# Mutating a nanobody against UPF0235 protein E6I75_10040

The target was UPF0235 protein E6I75_10040 from a Chloroflexota bacterium, possibly a single domain of it.

Target sequence: MLRLAVLAHPAARVERVELLDDASLGVWVRARPVEGQANVAIERAIALALGLRSRQVRMVGGSTSRRKIVEIDLPSRAVLEDRLGTRPTT

The binder was a 118-residue nanobody, numbered here sequentially rather than by an antibody scheme.

Starting sequence: QVQLQESGGGLVQAGGSLRLSCAGSGRLSDSFSVAWFRQAPGKEREFVSSIFWDVGLTVYRDSVKGRFTIARDNAANAVYLQMNSLKPEDTAVYYCAARDLDTGKRYWGQGTQVTVSS

The predicted pose of the binder on its target:
Amino acid sequence: MLRLAVLAHPAARVERVELLDDASLGVWVRARPVEGQANVAIERAIALALGLRSRQVRMVGGSTSRRKIVEIDLPSRAVLEDRLGTRPTT
Amino acid sequence: QVQLQESGGGLVQAGGSLRLSCAGSGRLSDSFSVAWFRQAPGKEREFVSSIFWDVGLTVYRDSVKGRFTIARDNAANAVYLQMNSLKPEDTAVYYCAARDLDTGKRYWGQGTQVTVSS
């Protein structure tokens, strides 16, 4: 299990997930910043980006802010990086 | 504006320890994350460790897990990187960087040299 910080961007025009160079995830979702809607969309977007089932991504902190913590059912950061196929951005 | 200054680098034998400090000139509030990066000559800068101030989450590069510990000191307005069991491959210039999580703005220190001799 991995814990990662998430910088959330609700109400985005395009949905995407990026690994940032400080080991956090930038997550853009179309869902508006209405309690619960954005959180579910974030979990689903991460799961989709990693090829995981929705239940393999759980929000475990920061559920009411743009700064979130998620727990991801993957064995290591190296596996997460491989599944995203992206370089960290700043 | 935040200005960052690293200190604590130096020359140490393999197996030894060093403690790096990253001091902020402005307050590093709960909305900041702080990360350590390193760059060896001829190589790309790589992530070492980060701490997310408001939630207390710490993250480590796999190759330093169990050897390095990142911690914060609110009273000193500083973040530390305790580096134990140092190896020659840890030789690099170490940079501290802060990100204001609310604005996305990033601030870099000047770097401190760490040299681990075999």

The site spanned the target's R3–L7 strand, an acidic turn at D21 and D22, and a basic stretch around R67. The starting nanobody laid CDR2 across the strand, met the turn with R99 and R106, and paired D54 and D102 with the target's R67. All structures and effects described here came from computation, not from experiment.

## Trial 1: S50→E

S50→E was expected to reduce affinity relative to the starting design. The binder's S50, in CDR2, had hydrogen-bonded to the backbone of target D22, and with glutamate the complex could not be modelled reliably. A longer, negative side chain probably suited this close approach to an acidic turn poorly.

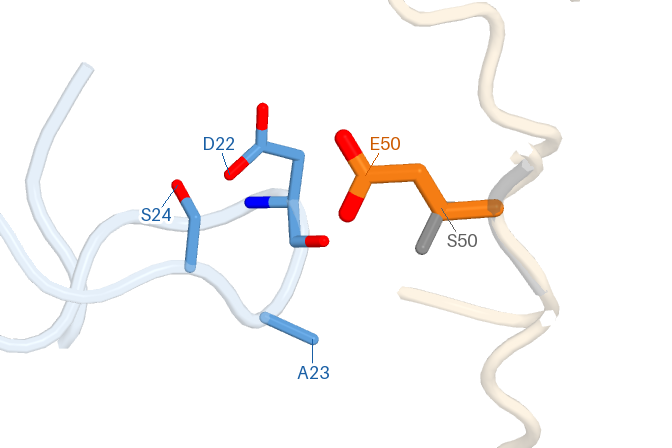
S50→E laid onto the earlier pose near target D22, A23 and S24, with the old side chain gray, the new one orange and target residues blue. These views use one predicted model apiece and draw its polar contacts as dashes; the text follows the consensus of the predictions, so the two can differ.

## Trial 2: S33→R and V59→H

Together, S33→R and V59→H were expected to weaken binding. In the starting nanobody, S33 of CDR1 only grazed target D22, while V59 of CDR2 rested against target A23. Both replacements added bulk near the turn, but the variant's placement was uncertain, and neither mutation could be singled out.

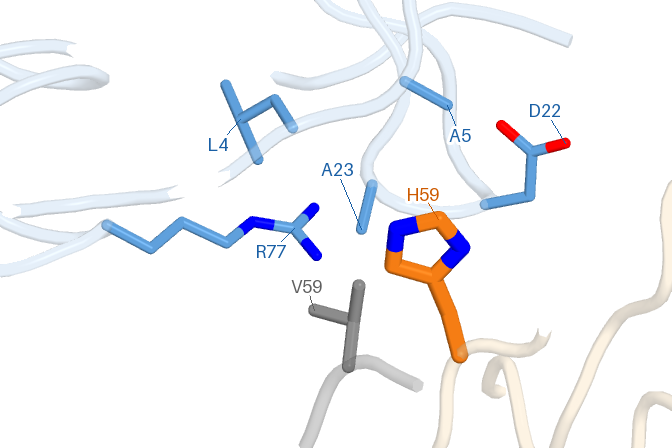
V59→H with target L4, A5, D22, A23 and R77.

## Trial 3: F52→R and L101→A

A reduction in affinity was expected from F52→R combined with L101→A. The binder's F52 in CDR2 had covered target A5, D22 and S24, and L101 in CDR3 had leaned on target L7 and R67. No dependable binding mode emerged. Lost hydrophobic contact at either position could have been responsible.

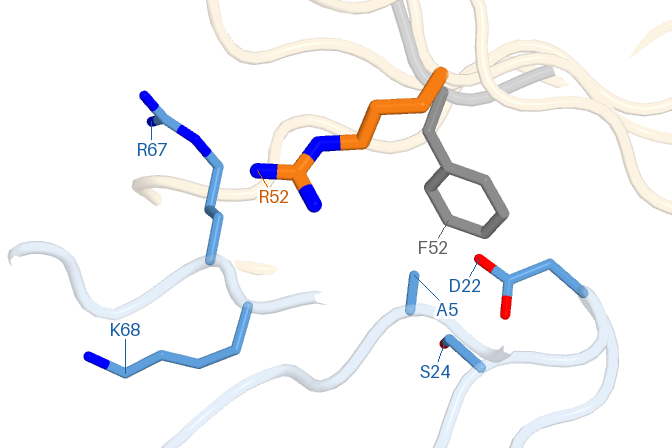
F52→R laid onto the earlier pose beside target A5, D22, S24, R67 and K68.

## Trial 4: S50→D

S50→D was also expected to reduce affinity, and it left the nanobody's position unresolved. Aspartate is shorter than glutamate, but it would still replace serine's hydrogen-bond donor with a carboxylate beside target D22. Shortening the acid did not rescue the substitution.

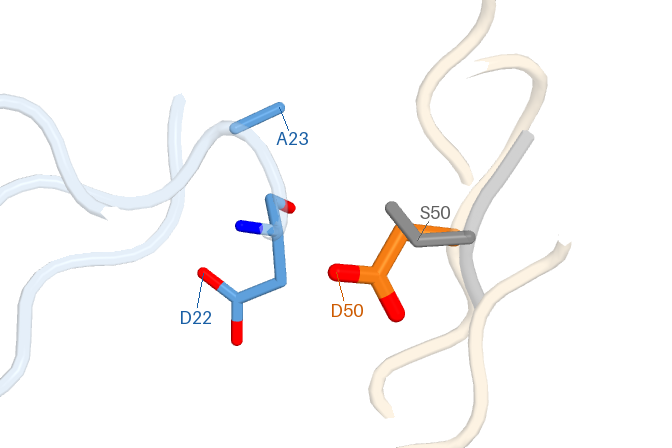
S50→D next to target D22 and A23.

## Trial 5: S50→R

With S50→R, affinity was again expected to fall. Arginine could in principle complement target D22, yet no trustworthy complex replaced the one in which serine bonded to that residue's backbone. Since both charges fared poorly, limited room seemed a likelier common cause than the sign of the charge.

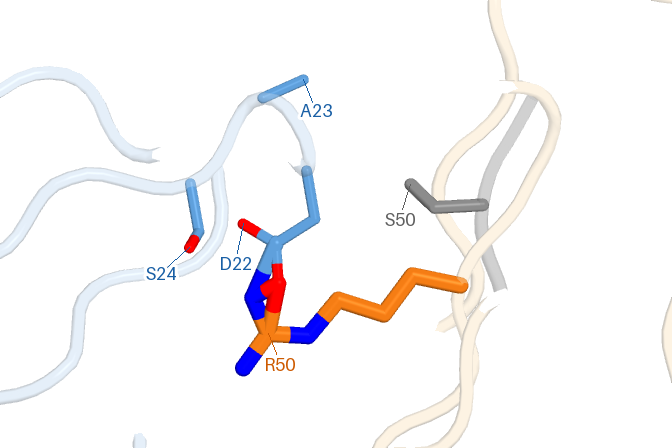
S50→R next to target D22, A23 and S24.

## Trial 6: S31→Q and V55→H

The pair S31→Q and V55→H was expected to lower affinity. The binder's S31 in CDR1 had only brushed target R67, whereas V55 in CDR2 made a hydrophobic contact with target I69. A larger, polar histidine may have matched isoleucine less well, but the modelled arrangement was unreliable and the two effects could not be separated.

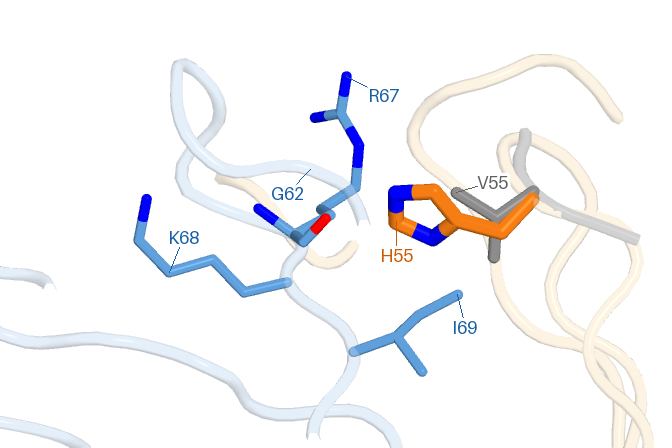
V55→H with target G62, R67, K68 and I69.

## Trial 7: D102→P

D102→P was expected to enhance affinity greatly, and the variant became the best design so far. This CDR3 position gave up its salt bridge with target R67 and instead hydrogen-bonded through its backbone to target R66. In CDR1, the backbones of S29 and D30 gained hydrogen bonds to target R67, and F32 reached target A5.

Proline restricts backbone motion, so it may have held CDR3 in a favorable shape. Removing the acid may also have freed the target's R67 to engage CDR1.

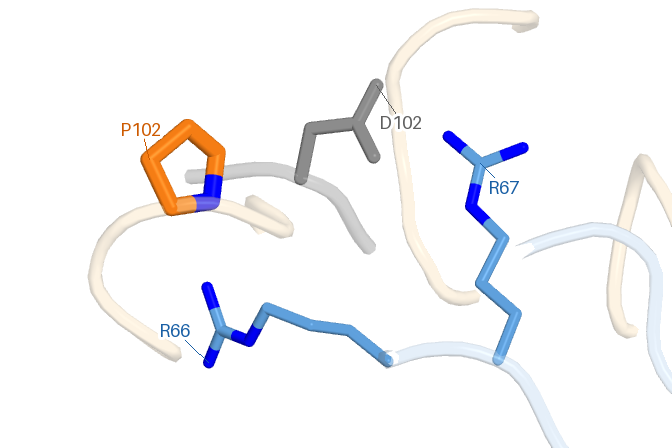
D102→P beside target R66 and R67.

## Trial 8: L101→H

Added to the P102 design, L101→H was expected to reduce affinity sharply. The binder's L101 had lain against target R67 and made a backbone hydrogen bond to target R66. With histidine, the interface was no longer credibly defined. The polar imidazole may have been a poor partner for the hydrocarbon part of the arginine side chain.

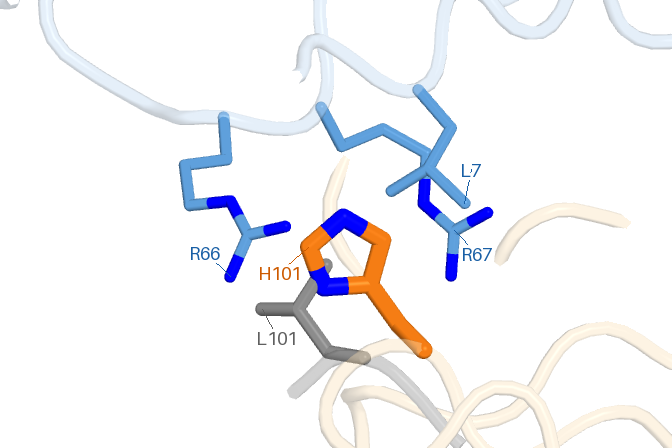
L101→H among target L7, R66 and R67.

## Trial 9: S31→L and L101→Y

S31→L with L101→Y was expected to enhance affinity, so both joined P102 in the best design so far. The binder's Y101 lay against target L7 and R66 and hydrogen-bonded to the R66 backbone. L31 made no persistent contact, whereas S31 had bonded to target R67 through its backbone. The binder also lost F32's contact with target R67 and the salt bridges from E44 to target R87 and from R106 to target D22.

Tyrosine's broad ring offered a plausible explanation, but neither mutation was tested alone.

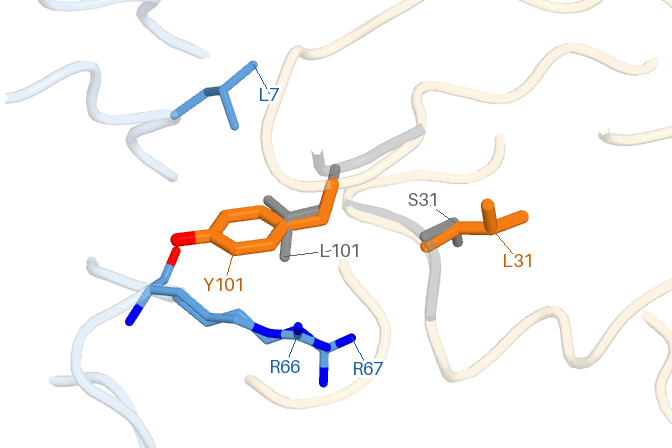
L101→Y and S31→L with target L7, R66 and R67.

## Trial 10: F32→Y

F32→Y was expected to cause a large drop in affinity and was not kept. F32 in CDR1 had covered target A5, V6, L7 and S24. Tyrosine gained hydrogen bonds to target S24 and the L7 backbone but lost A5, and the binder's Y101 no longer bonded to the backbone of target R66. The extra hydroxyl probably disturbed a snug fit, at a cost the new bonds did not repay.

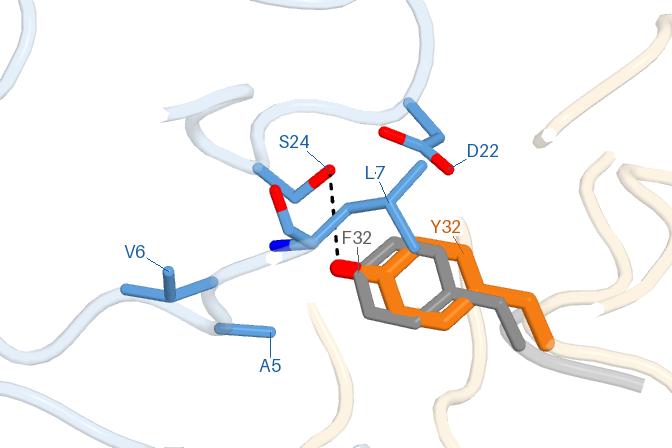
F32→Y with target A5, V6, L7, D22 and S24.

## Trial 11: S50→G and F52→G

Affinity was expected to fall steeply with S50→G and F52→G together. Neither glycine kept a lasting hold on the target, so the binder lost serine's hydrogen bond to target D22 and the ring's coverage of A5, D22 and S24. Its Y101 also lost the bond to target R66, although R106 regained the salt bridge with target D22. The pair likely left a gap and loosened CDR2, with each mutation's share unknown.

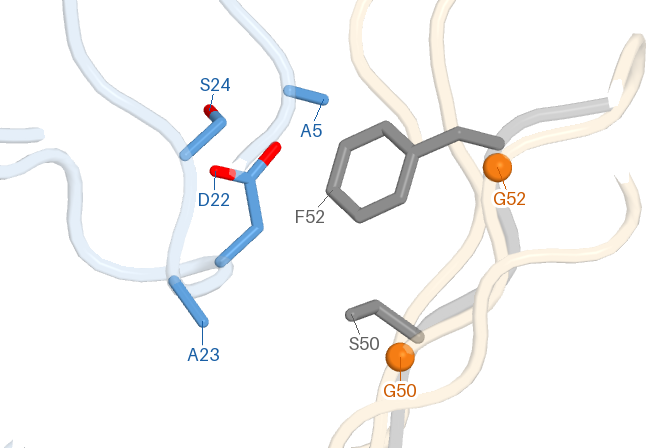
F52→G and S50→G opposite target A5, D22, A23 and S24.

## Trial 12: D54→Y

D54→Y was expected to enhance affinity and was carried forward with L31, Y101 and P102. D54 in CDR2 had formed a hydrogen bond with target S63 and a salt bridge with target R67. Tyrosine gave up both and settled against target S65 and R67. The binder's F32, F47 and V55 also gained contact with target R67, A23 and K68, respectively. Replacing the acid may have let the surrounding surfaces fit together more closely.

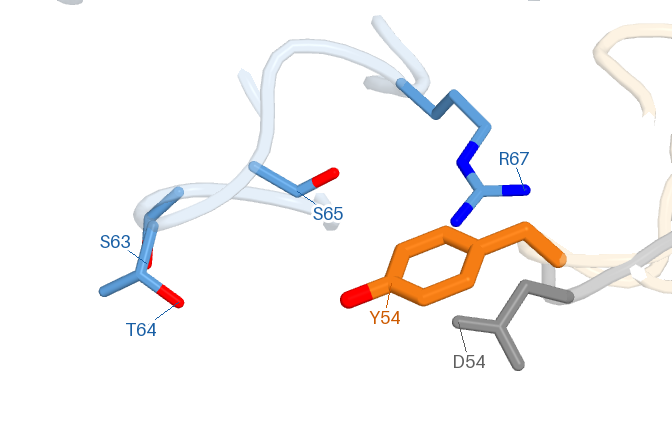
D54→Y beside target S63, T64, S65 and R67.

## Trial 13: D30→S

D30→S was expected to leave affinity essentially unchanged, so D30 stayed. Both residues hydrogen-bonded to target R67 through the CDR1 backbone. That interaction does not require a particular side chain, which probably explained why the charge was dispensable.

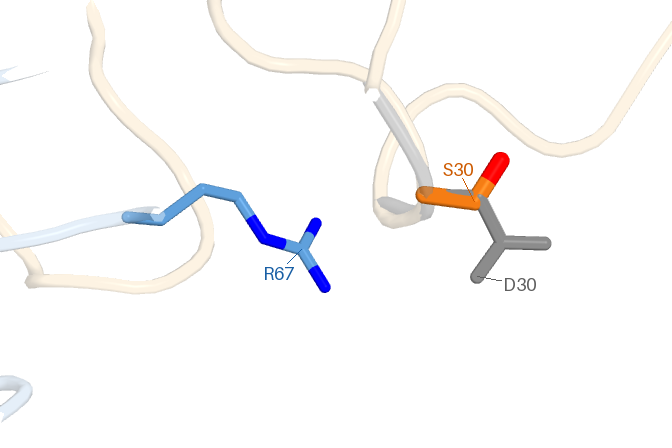
D30→S beside target R67.

## Trial 14: F52→R

F52→R, now made alone on the best design so far, was expected to reduce affinity severely. The binder's phenylalanine had spanned target A5, D22 and S24, and with arginine no convincing complex was obtained. Despite the nearby acid, this patch appeared to favor a flat hydrophobic ring over a flexible cation.

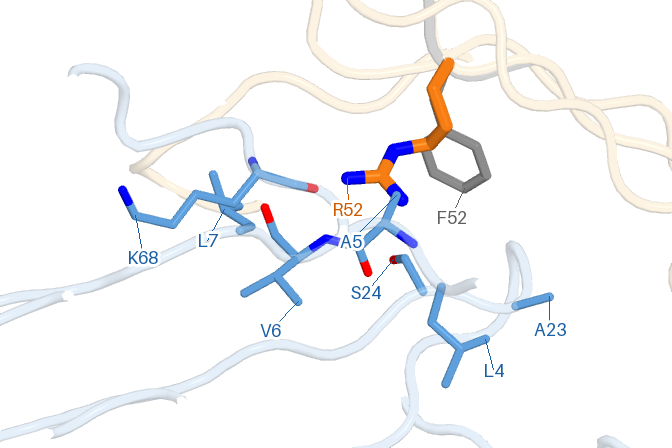
F52→R laid onto the earlier pose near target L4–L7, A23, S24 and K68.

## Trial 15: Y54→Q

No appreciable change in affinity was expected from Y54→Q, and Y54 was retained. Glutamine kept contact with target R67 but not S65. The binder's V55 shifted from target K68 to R67, F32 lost target R67, and V59 and P102 gained target R77 and R66, respectively. Because glutamine did about as well as tyrosine, the earlier gain here may have owed more to removing aspartate than to adding a ring.

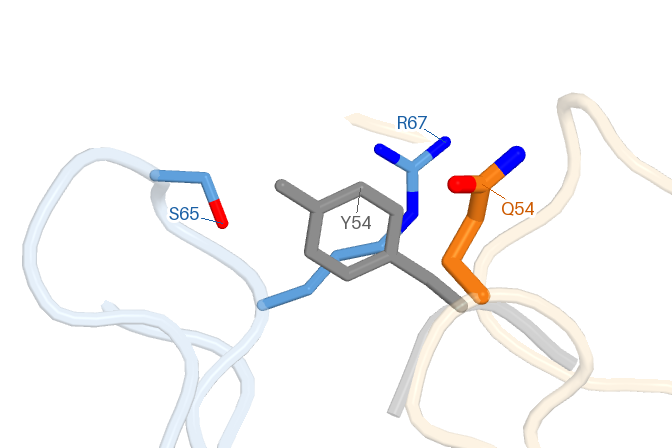
Y54→Q beside target S65 and R67.

## Trial 16: F32→I

F32→I was expected to reduce affinity markedly. Isoleucine still touched target L7 and R67 but no longer reached A5, V6 or S24. The binder also lost D30's backbone bond to target R67, Y54's contact with target S65 and V55's with target K68. Together with the tyrosine result, this suggested that phenylalanine's particular shape mattered, beyond being hydrophobic or aromatic.

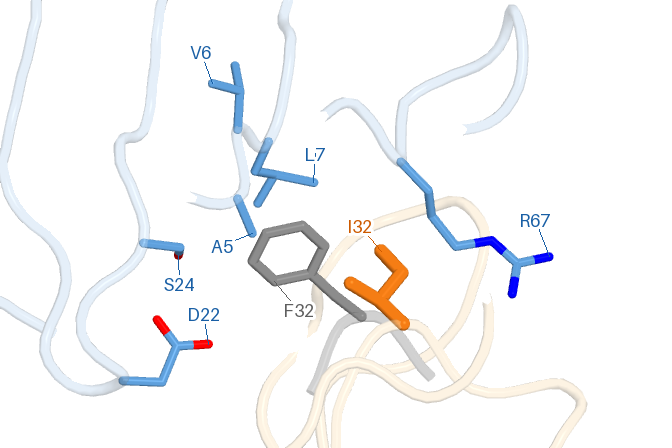
F32→I with target A5, V6, L7, D22, S24 and R67.

## Trial 17: S50→N

S50→N was expected to lower affinity and was set aside. Asparagine preserved the hydrogen bond to the backbone of target D22 but lost serine's close packing against that residue. The binder's L57 lost target I69, while V55 gained target R67. Even a neutral donor fell short, consistent with a position that had little room beyond serine.

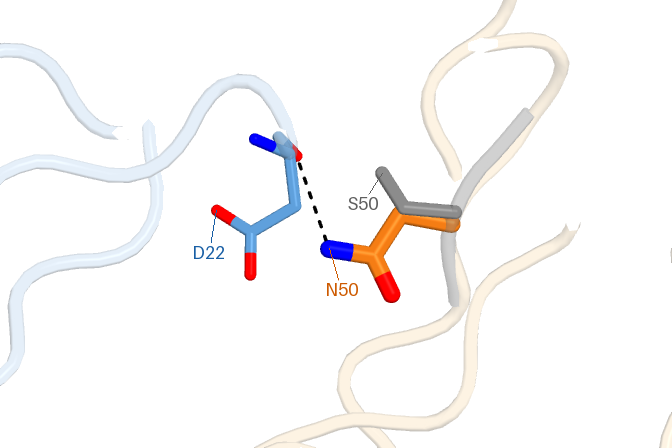
S50→N beside target D22.

## Trial 18: R106→G

R106→G was expected to have little effect on affinity and was not adopted. The CDR3 arginine had formed salt bridges with target D21 and D22, whereas glycine made no stable contact. The lost contacts did not explain the neutral result, though the binder's R99 may have sufficed to pair with those acids.

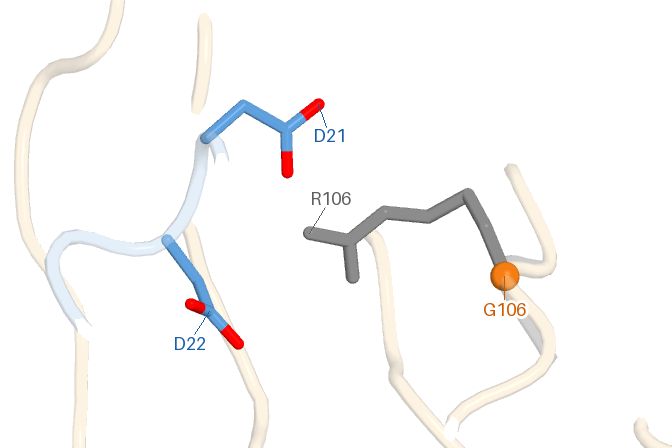
R106→G opposite target D21 and D22.

## The best design and what the target favors

The best design overall was the one from trial 12, carrying S31→L, D54→Y, L101→Y and D102→P. It was expected to bind far more strongly than the starting nanobody, and its interface was modelled with confidence.

Final sequence: QVQLQESGGGLVQAGGSLRLSCAGSGRLSDLFSVAWFRQAPGKEREFVSSIFWYVGLTVYRDSVKGRFTIARDNAANAVYLQMNSLKPEDTAVYYCAARDYPTGKRYWGQGTQVTVSS

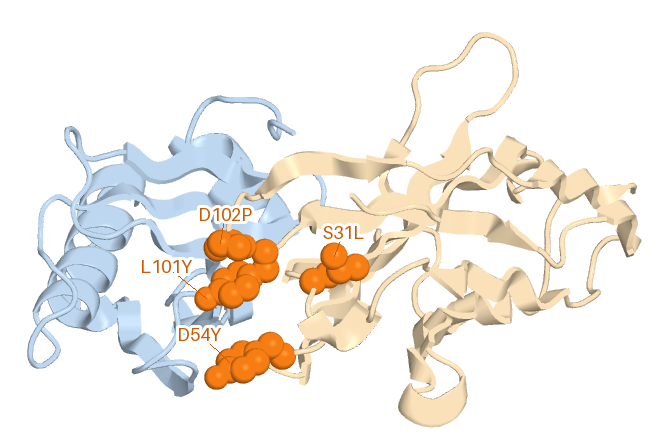
The final complex, with the target pale blue, the binder pale orange and side chains that differ from the start as orange spheres.

The predictions favored phenylalanine at binder positions 32 and 52, covering the target's A5–L7 strand and S24, and a small serine at 50 to bond with the backbone of target D22. The binder's V55 and L57 extended the hydrophobic contact to target I69, and R99 paired with target D21 and D22, although their individual contributions were not isolated.

Around target R66 and R67, the predictions favored backbone hydrogen bonds and neutral side chains over the original salt bridges. That meant proline at binder position 102, tyrosine or glutamine at 54, and tyrosine at 101, the last supported only in combination with L31. The charges on the binder's D30 and R106 each appeared optional.

The changes to avoid, according to the predictions, were larger or charged residues at binder position 50, tyrosine or isoleucine at 32, arginine at 52, histidine at 101, and glycines at 50 and 52 together.